Side-chain swaps in a nanobody directed at ClpS

Target sequence: MERLHPASTAISAPTKLPTRTPVDPVKTPEKTPLRWRDWVVRIWNDPFNKFEHVVESLVRHVPGMSEDMAWSVAWQAHREGVAATYQGPREVAELVCEKLVREGLMSDCCES

Starting nanobody: EVQLVESGGGLVQAGGSLRLSCVASGIIDRNGKRAWYRQPPGNERDWVATIKGDETKYADSVKGRFTVSRDNAKNTLYLQMNSLEPEDTATYYCWDNRGRIWGQGTLVTVSS

In silico complex, binder last:
Amino acid sequence: MERLHPASTAISAPTKLPTRTPVDPVKTPEKTPLRWRDWVVRIWNDPFNKFEHVVESLVRHVPGMSEDMAWSVAWQAHREGVAATYQGPREVAELVCEKLVREGLMSDCCES
Amino acid sequence: EVQLVESGGGLVQAGGSLRLSCVASGIIDRNGKRAWYRQPPGNERDWVATIKGDETKYADSVKGRFTVSRDNAKNTLYLQMNSLEPEDTATYYCWDNRGRIWGQGTLVTVSS
């Protein structure tokens, strides 16, 4: 009940469901406007990176990424091992992935 | 593009040891970040160990039993796994900051 205020002060620890629902989503919407040709960029848990660096990298390089979303993504990667950061055309996903790897993040991209 | 090929997996009795190798094609960064992940059957891929420069970090579940190392002349990352337990059963994957993709992995099965 009191878990709405994590002890640490990171900007609100995400309270996303922990279970690795095998699903994600990326949720896999059954179809995207691009007929399943979207690509997804992920980041993987990596204790070498500080949370603040992960958040800054996401805001800087992922289109549309807000700081609040970036913190949620970083916490998801920490708790669940992996988190999606971007979904969209292949060429953009590859560029985003390259930039995140250049920041030292463990990132990959693949067709969704 | 860099390709990663993992090898060295197999069936081993609990308490035994295995050494995994990951050969990378292409030129790698001698001090770059490289890592091992594993995916237990039916579960998501979990981080195991990272080496960057001379620094290494390990997941708590493997500290003291696993050692990551590299041979830059052979573009090869190693994972020495000792005192194996049935919970170490998984497909093991390597990651390299230039690869950005996953190989097929190498299966390790630890029987009790």
């Amino acid at each position: 009940m009191e878990r709405l205020h994590p002890a640490s002060t990171a900007i609100s620890a995400p309270t996303k469901l922990p279970t690795r629902t095998p699903v994600d989503p990326v949720k896999t919407p059954e179809k995207t406007p691009l007929r399943w040709r979207d690509w997804v960029v992920r980041i993987w848990n990596d204790p070498f990176n500080k949370f603040e660096h992960v958040v800054e990298s996401l805001v800087r390089h992922v289109p549309g990424m807000s700081e609040d979303m970036a913190w949620s993504v970083a916490w998801q990667a920490h708790r669940e091992g992996v988190a999606a950061t971007y979904q969209g055309p292949r060429e953009v996903a590859e560029l985003v992935c390259e930039k995140l790897v250049r920041e030292g993040l463990m990132s990959d991209c693949c067709e969704s | 593009e860099v390709q990663l090929v993992e090898s060295g997996g197999g069936l081993v009795q609990a308490g035994g040891s295995l050494r995994l190798s990951c050969v990378a094609s292409g030129i790698i960064d001698r001090n770059g970040k490289r890592a091992w992940y594993r995916q237990p059957p039916g579960n998501e891929r979990d981080w195991v160990a990272t080496i960057k420069g001379d620094e290494t970090k390990y997941a708590d579940s493997v500290k003291g039993r696993f050692t990551v190392s590299r041979d830059n002349a052979k573009n090869t990352l190693y994972l020495q796994m000792n005192s194996l337990e049935p919970e170490d059963t998984a497909t093991y994957y390597c990651w390299d900051n230039r690869g950005r993709i996953w190989g097929q992995g190498t299966l390790v099965t630890v029987s009790s």

The target is the Clp protease adaptor ClpS from Gloeobacterales. Its site includes a loop from Asn45 to Asn49, the strand residue Trp44, a helix bearing Val101, and a stretch from Gly104 to Asp108. All structures and binding verdicts here come from computation, not experiment. Numbering is sequential along each chain and follows no antibody scheme. Swaps are always in the binder, and each mutant is compared with the parent sequence, the best design up to that point.

1. Thr50 to Ser in CDR2 is paired with Arg100 to Leu in CDR3. The threonine rests on target Phe48, and the arginine on target Cys97, Glu98 and Val101. Predicted binding is weaker. The mutant cannot be placed reliably, so neither swap can be singled out.

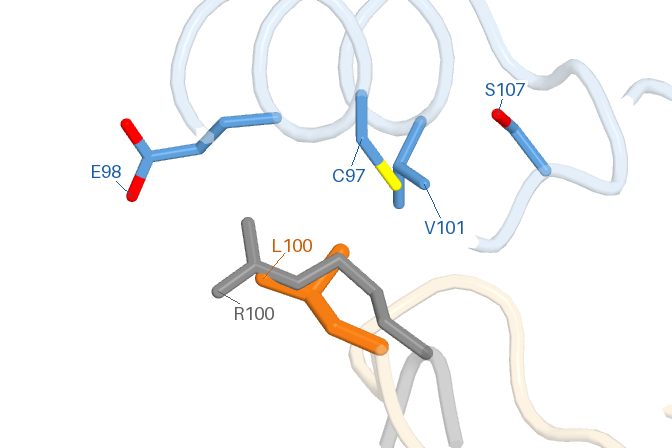
Arg100 to Leu near target Cys97, Glu98, Val101 and Ser107, with the old side chain gray, the new one orange and target residues blue. The close-ups each come from a single predicted structure, whose polar contacts are dashed; the discussion ignores those that don't recur across predictions.

2. Glu55 to Tyr and Thr56 to Ser alter CDR2, where the glutamate lies against target Phe48 and the threonine grazes it. The mutant comes out behind in the prediction. Its position is too uncertain to show whether the two aromatic rings meet.

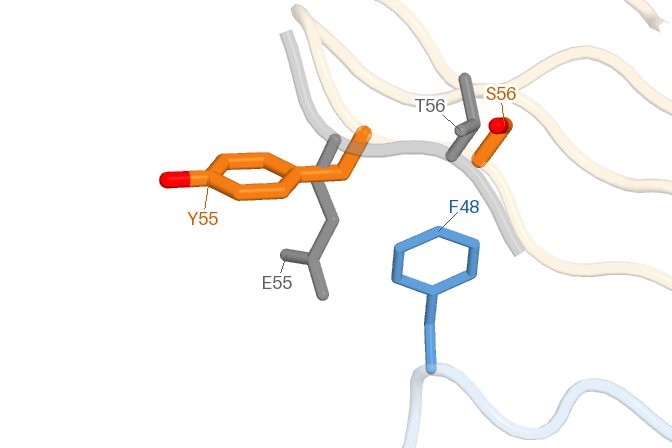
Glu55 to Tyr and Thr56 to Ser beside target Phe48.

3. Asn97 to Ile accompanies Arg100 to Leu. The asparagine brushes target Val101, while the arginine lies along the same helix. The pair is computed to be unfavorable, again with no dependable binding geometry to explain why.

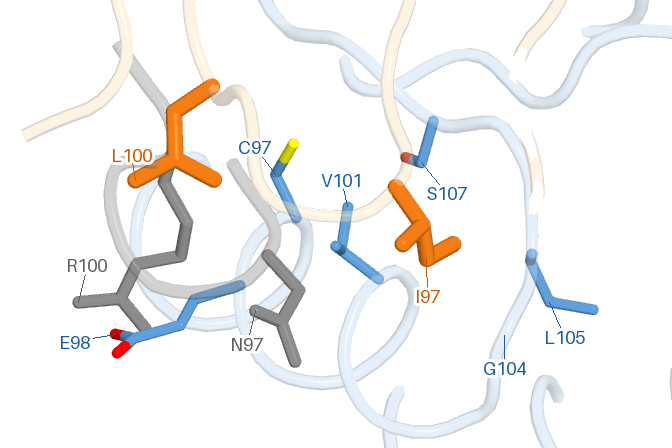
Asn97 to Ile and Arg100 to Leu with target Cys97, Glu98, Val101 and Ser107.

4. Thr50 to Met and Glu55 to Lys replace two neighbors of target Phe48. Predicted binding is much stronger, and this mutant becomes the parent sequence. Met50 reaches target Asp46, Pro47 and Phe48, while Lys55 keeps the Phe48 contact. In the binder's framework, Glu44 meets target Val82 and Asp46 hydrogen-bonds to target Asn45. Flexible, nonpolar methionine probably fits the loop well, and lysine may suit an acidic target, but their contributions cannot be separated.

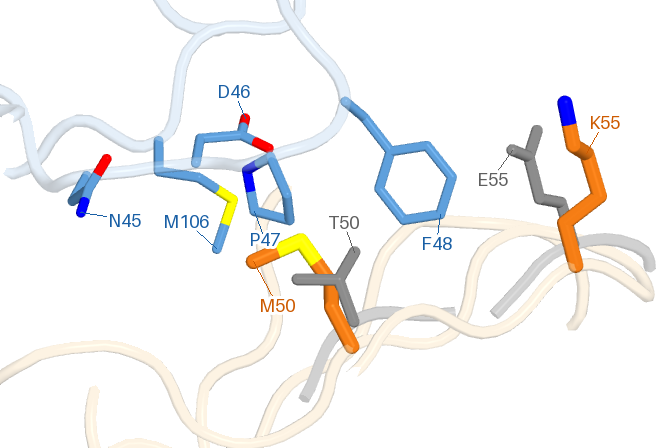
Thr50 to Met and Glu55 to Lys at the target loop from Asn45 to Phe48.

5. Lys33 to Asn in CDR1 comes with Asn97 to Asp. The lysine forms a salt bridge with target Asp46, hydrogen-bonds to the Gly104 backbone and touches Phe48 and Met106. The asparagine contacts target Met106 and the Leu105 backbone. The mutant falls far behind in the prediction. Asn33 only skims target Gly104 and Met106, and Asp97 lies against target Val101. Losing the salt bridge and both hydrogen bonds is a plausible cause.

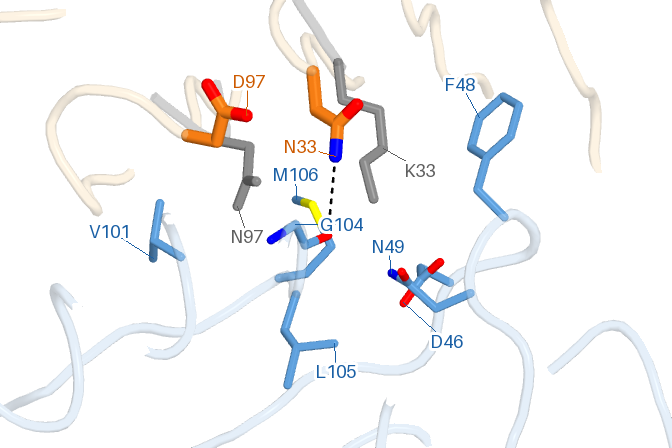
Lys33 to Asn and Asn97 to Asp with target Asp46, Val101, Gly104, Leu105 and Met106.

6. Trp95 to Val shrinks a CDR3 residue that covers target Met106, Ser107 and Asp108. The swap is computed to be favorable and is carried forward. Valine touches only Met106, and binder Trp102 loses its hydrogen bond to target Asp108. However, binder Arg98 gains contact with target Val101 and a backbone hydrogen bond to Ser107, and binder Arg100 forms a salt bridge with target Glu98. Removing the large ring may let CDR3 settle against the strand.

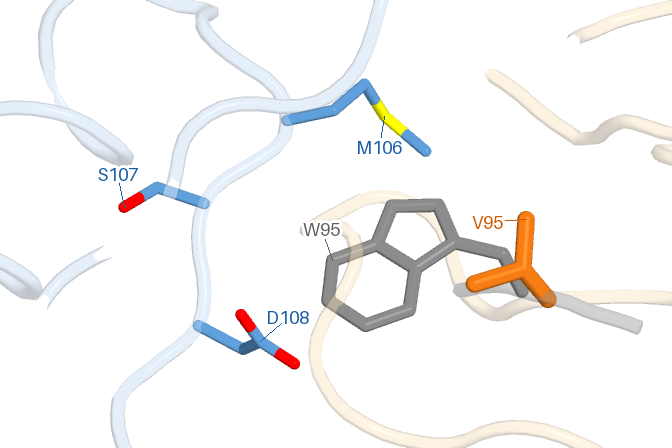
Trp95 to Val opposite target Met106, Ser107 and Asp108.

7. Lys57 to Ile is combined with Arg98 to Tyr. The lysine touches target Pro47 and Phe48 and hydrogen-bonds to the Pro47 backbone, while the arginine meets target Val101 and the Ser107 backbone. Predicted binding is weaker. Tyr98 preserves the old contacts and adds target Gly104. Ile57 still lies on the loop but cannot supply the hydrogen bond, and binder Arg100 loses its salt bridge. These polar losses may outweigh the added packing.

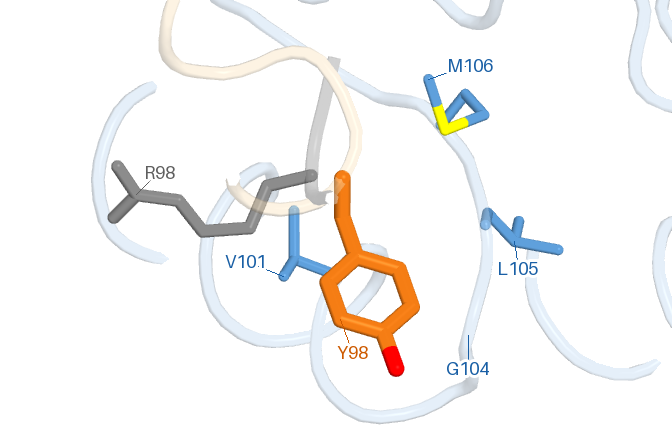
Arg98 to Tyr near target Val101, Gly104, Leu105 and Met106.

8. Lys33 to Arg keeps the charge on the residue that engages target Asp46, Gly104 and Met106. The swap is computed to be strongly unfavorable. Arginine retains both the salt bridge and the backbone hydrogen bond and also touches target Phe48, so the contacts do not explain the result. Its broader tip may fit less comfortably.

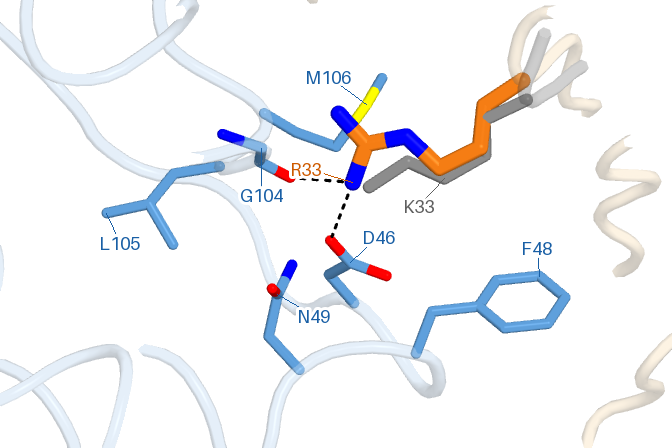
Lys33 to Arg among target Asp46, Phe48, Gly104 and Met106.

9. Thr56 to Ile and Arg100 to Pro are made together. The threonine has no lasting contact, while the arginine pairs with target Glu98 and touches Asp108. The mutant comes out ahead in the prediction and becomes the parent sequence. Pro100 nestles against target Trp44, Met106, Ser107 and Asp108, and binder Trp102 regains its hydrogen bond to Asp108, though a few other contacts lapse. Ile56 merely grazes target Phe48. Nonpolar packing at position 100 seems the likelier source of the gain, but neither swap is tested alone.

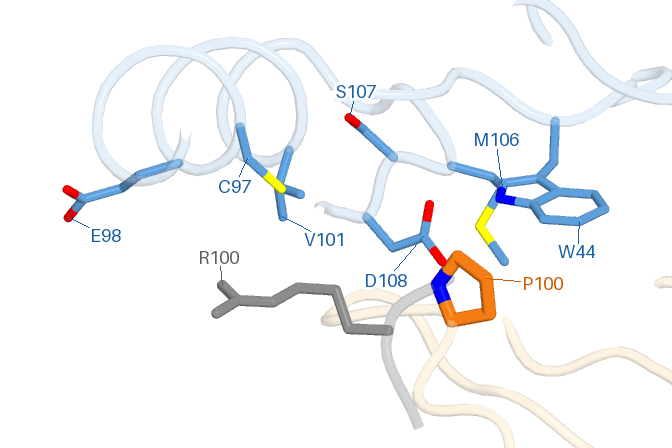
Arg100 to Pro with target Trp44, Glu98, Met106, Ser107 and Asp108.

10. Val95 to Arg lengthens a side chain resting on target Met106. Predicted binding is about the same, and the parent sequence stays. Arginine keeps that contact and hydrogen-bonds to the target's Ser107 backbone, but binder Pro100 leaves target Trp44 and Met106. Gains and losses may cancel.

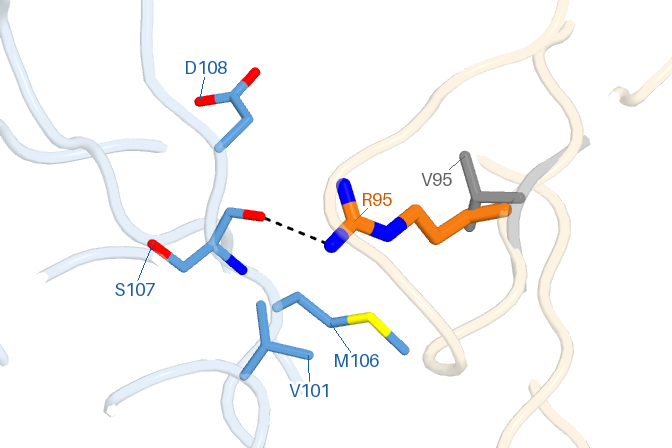
Val95 to Arg near target Met106, Ser107 and Asp108.

11. Ile51 to Leu joins Pro100 to Leu. The isoleucine has only fleeting contact with target Phe48, and the proline sits against target Trp44 and Met106 to Asp108. The mutant is roughly level in the prediction and is not adopted. Each leucine keeps its predecessor's contacts, suggesting that proline's ring is not essential. Leu100 is tolerated here although mutants 1 and 3 fared poorly with it, so the surrounding sequence probably matters.

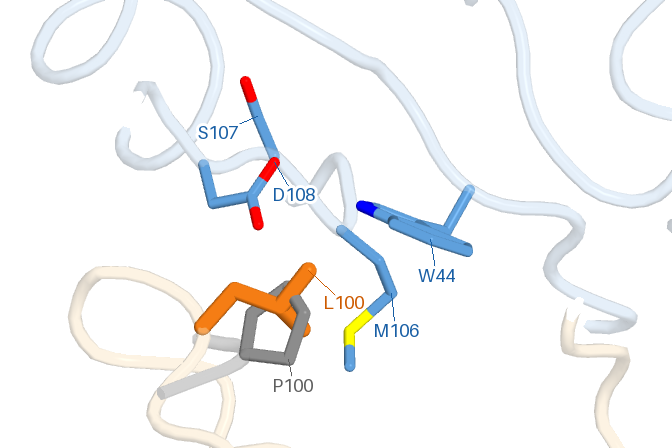
Pro100 to Leu with target Trp44, Met106, Ser107 and Asp108.

12. Asn97 to Met replaces a residue that now just brushes target Val101. Predicted binding is much weaker. Methionine contacts target Gly104 and Met106, but binder Pro100 loses target Trp44 and binder Trp102 loses its hydrogen bond to target Asp108. The new side chain may disturb the seating of CDR3.

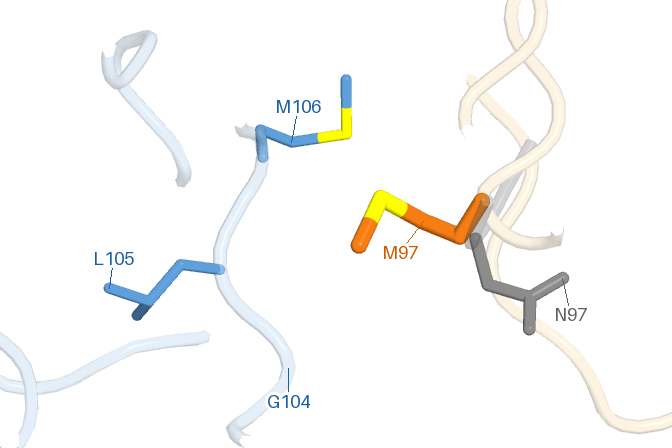
Asn97 to Met beside target Gly104, Leu105 and Met106.

13. Met50 to Arg puts a charge on the residue spanning target Asp46, Pro47 and Phe48. The mutant lands far behind in the prediction and has no trustworthy placement. Despite the nearby aspartate, this largely nonpolar spot probably accommodates a bulky charged group poorly.

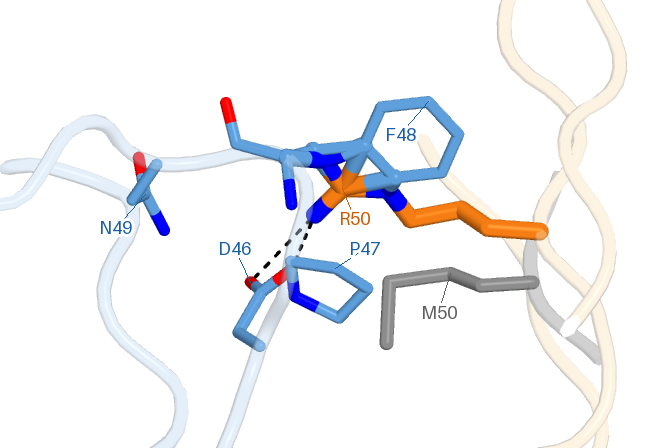
Met50 to Arg at target Asp46, Pro47 and Phe48.

14. Val95 to Glu and Pro100 to Glu replace two residues that touch target Met106, the proline also reaching Trp44, Ser107 and Asp108. The combination is computed to be strongly unfavorable, and its geometry is uncertain. Carboxylates would be costly to bury here and could be repelled by target Asp108.

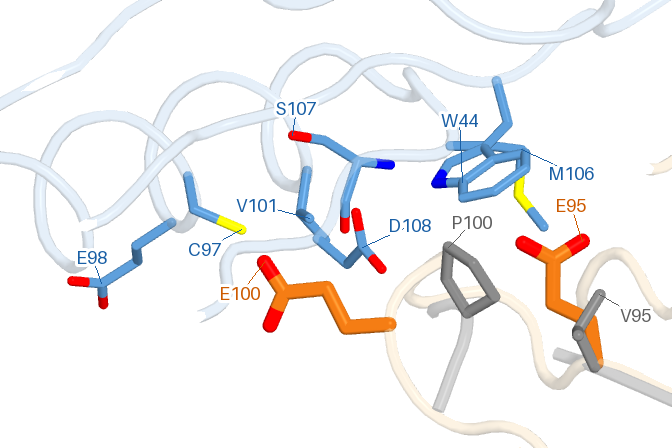
Val95 to Glu and Pro100 to Glu, laid onto the parent's pose, near target Trp44, Met106 and Asp108.

15. Val95 to Tyr places an aromatic ring where valine meets target Met106. Predicted binding is much weaker. Tyrosine keeps that contact and hydrogen-bonds to the target's Ser107 backbone, while binder Pro100 loses target Trp44 and Met106. Arginine did much the same with no predicted penalty, so contacts alone cannot account for the difference. A rigid ring, like the original tryptophan, may crowd a space in which arginine can bend.

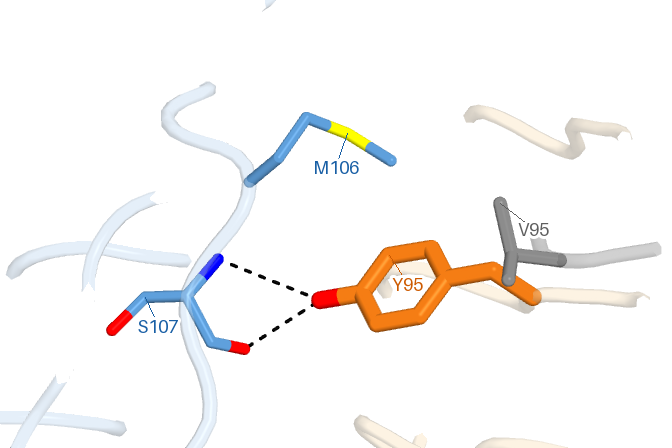
Val95 to Tyr against target Met106 and Ser107.

16. Arg98 to Val is paired with Pro100 to Lys. The arginine skims target Val101, and the proline occupies the patch around target Trp44 and Met106. The mutant comes out behind in the prediction. Val98 makes only glancing contacts, and Lys100 lies against target Cys97 and Val101 instead. Vacating the patch is a likely cost.

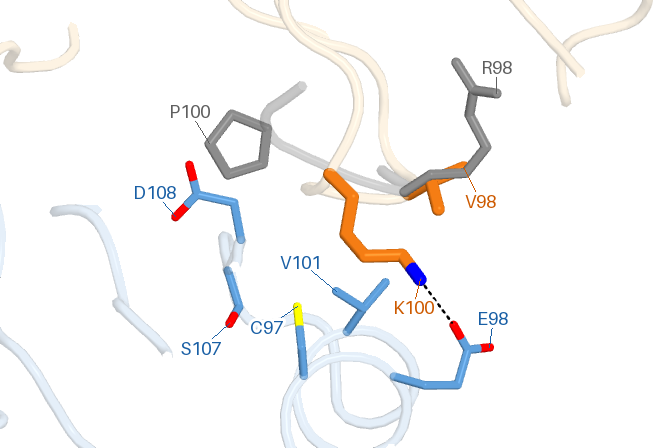
Arg98 to Val and Pro100 to Lys, with the old binder laid onto the new pose, near target Cys97, Val101, Ser107 and Asp108.

17. Met50 to Phe comes with Asn97 to Leu. The methionine covers target Asp46 to Phe48, and the asparagine lightly touches target Val101. The pair is computed to be strongly unfavorable and yields no reliable arrangement. Phenylalanine may be too rigid for the loop, but every mutant replacing Asn97 has also fared poorly, so either swap could be responsible.

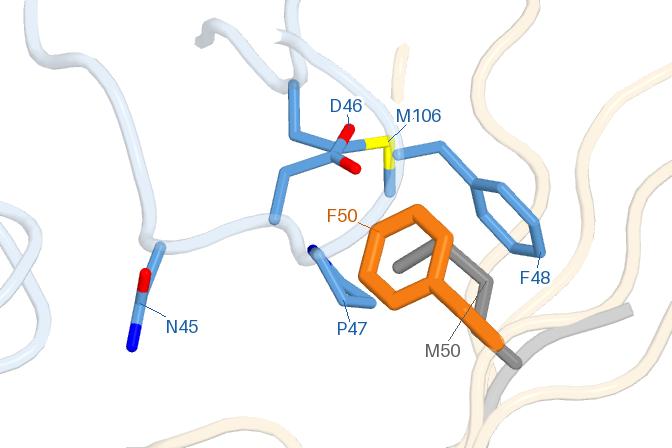
Met50 to Phe, laid onto the parent's pose, at target Asn45 to Phe48 and Met106.

18. Lys33 to Ser is combined with Gly99 to Pro. The lysine engages target Asp46 and the Gly104 backbone, and the glycine forms a backbone hydrogen bond with target Ser107. Predicted binding is weaker. Ser33 only grazes target Met106, Pro99 makes no persistent contact, and the binder shifts, drawing its Pro100 away from target Trp44, Met106 and Ser107. Serine lacks the charge and reach of lysine, and proline has no backbone NH to donate, so both may contribute.

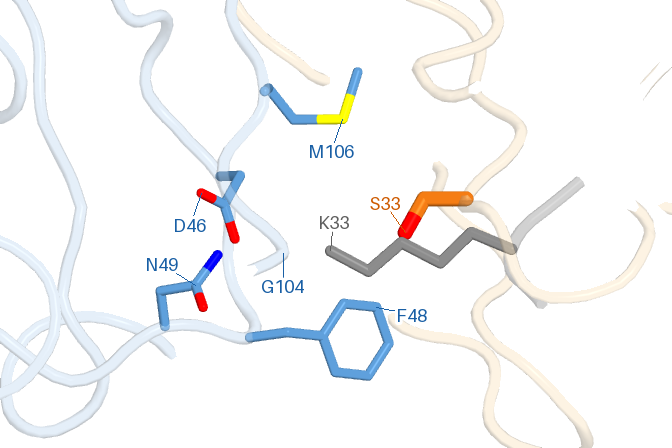
Lys33 to Ser with target Asp46, Phe48, Gly104 and Met106.

The best design is mutant 9, which carries Thr50 to Met, Glu55 to Lys, Thr56 to Ile, Trp95 to Val and Arg100 to Pro. Its predicted binding is much stronger than that of the starting nanobody, and its interface is modelled with confidence.

Final sequence: EVQLVESGGGLVQAGGSLRLSCVASGIIDRNGKRAWYRQPPGNERDWVAMIKGDKIKYADSVKGRFTVSRDNAKNTLYLQMNSLEPEDTATYYCVDNRGPIWGQGTLVTVSS

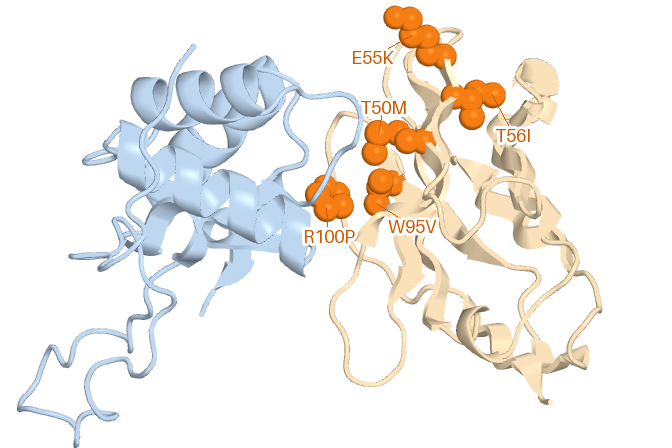
The final complex, with the target pale blue, the binder pale orange and side chains that differ from the start as orange spheres.

At the target's Asp46 to Phe48 loop, the predictions favor a flexible, nonpolar methionine at binder position 50, with lysines at 52, 55 and 57 lying against Phe48. Lys57 also supplies a hydrogen bond to the target's Pro47 backbone. Binder position 33 does best as lysine, linking target Asp46 to the Gly104 backbone, and even arginine is a poor substitute.

Along the target's Trp44 and Met106 to Asp108 surface, they favor a small valine at binder position 95, though arginine is tolerated, and a nonpolar proline or leucine at 100. Binder Asn97 is best retained, as are Gly99 and Trp102, which hydrogen-bond to target Ser107 and Asp108 respectively. The predictions argue against aromatic rings at 95 and arginine at 50 and, less conclusively because those swaps came in pairs, against glutamate at 95 and charged residues at 100. An added contact is no assurance of stronger predicted binding, particularly when it displaces the rest of CDR3.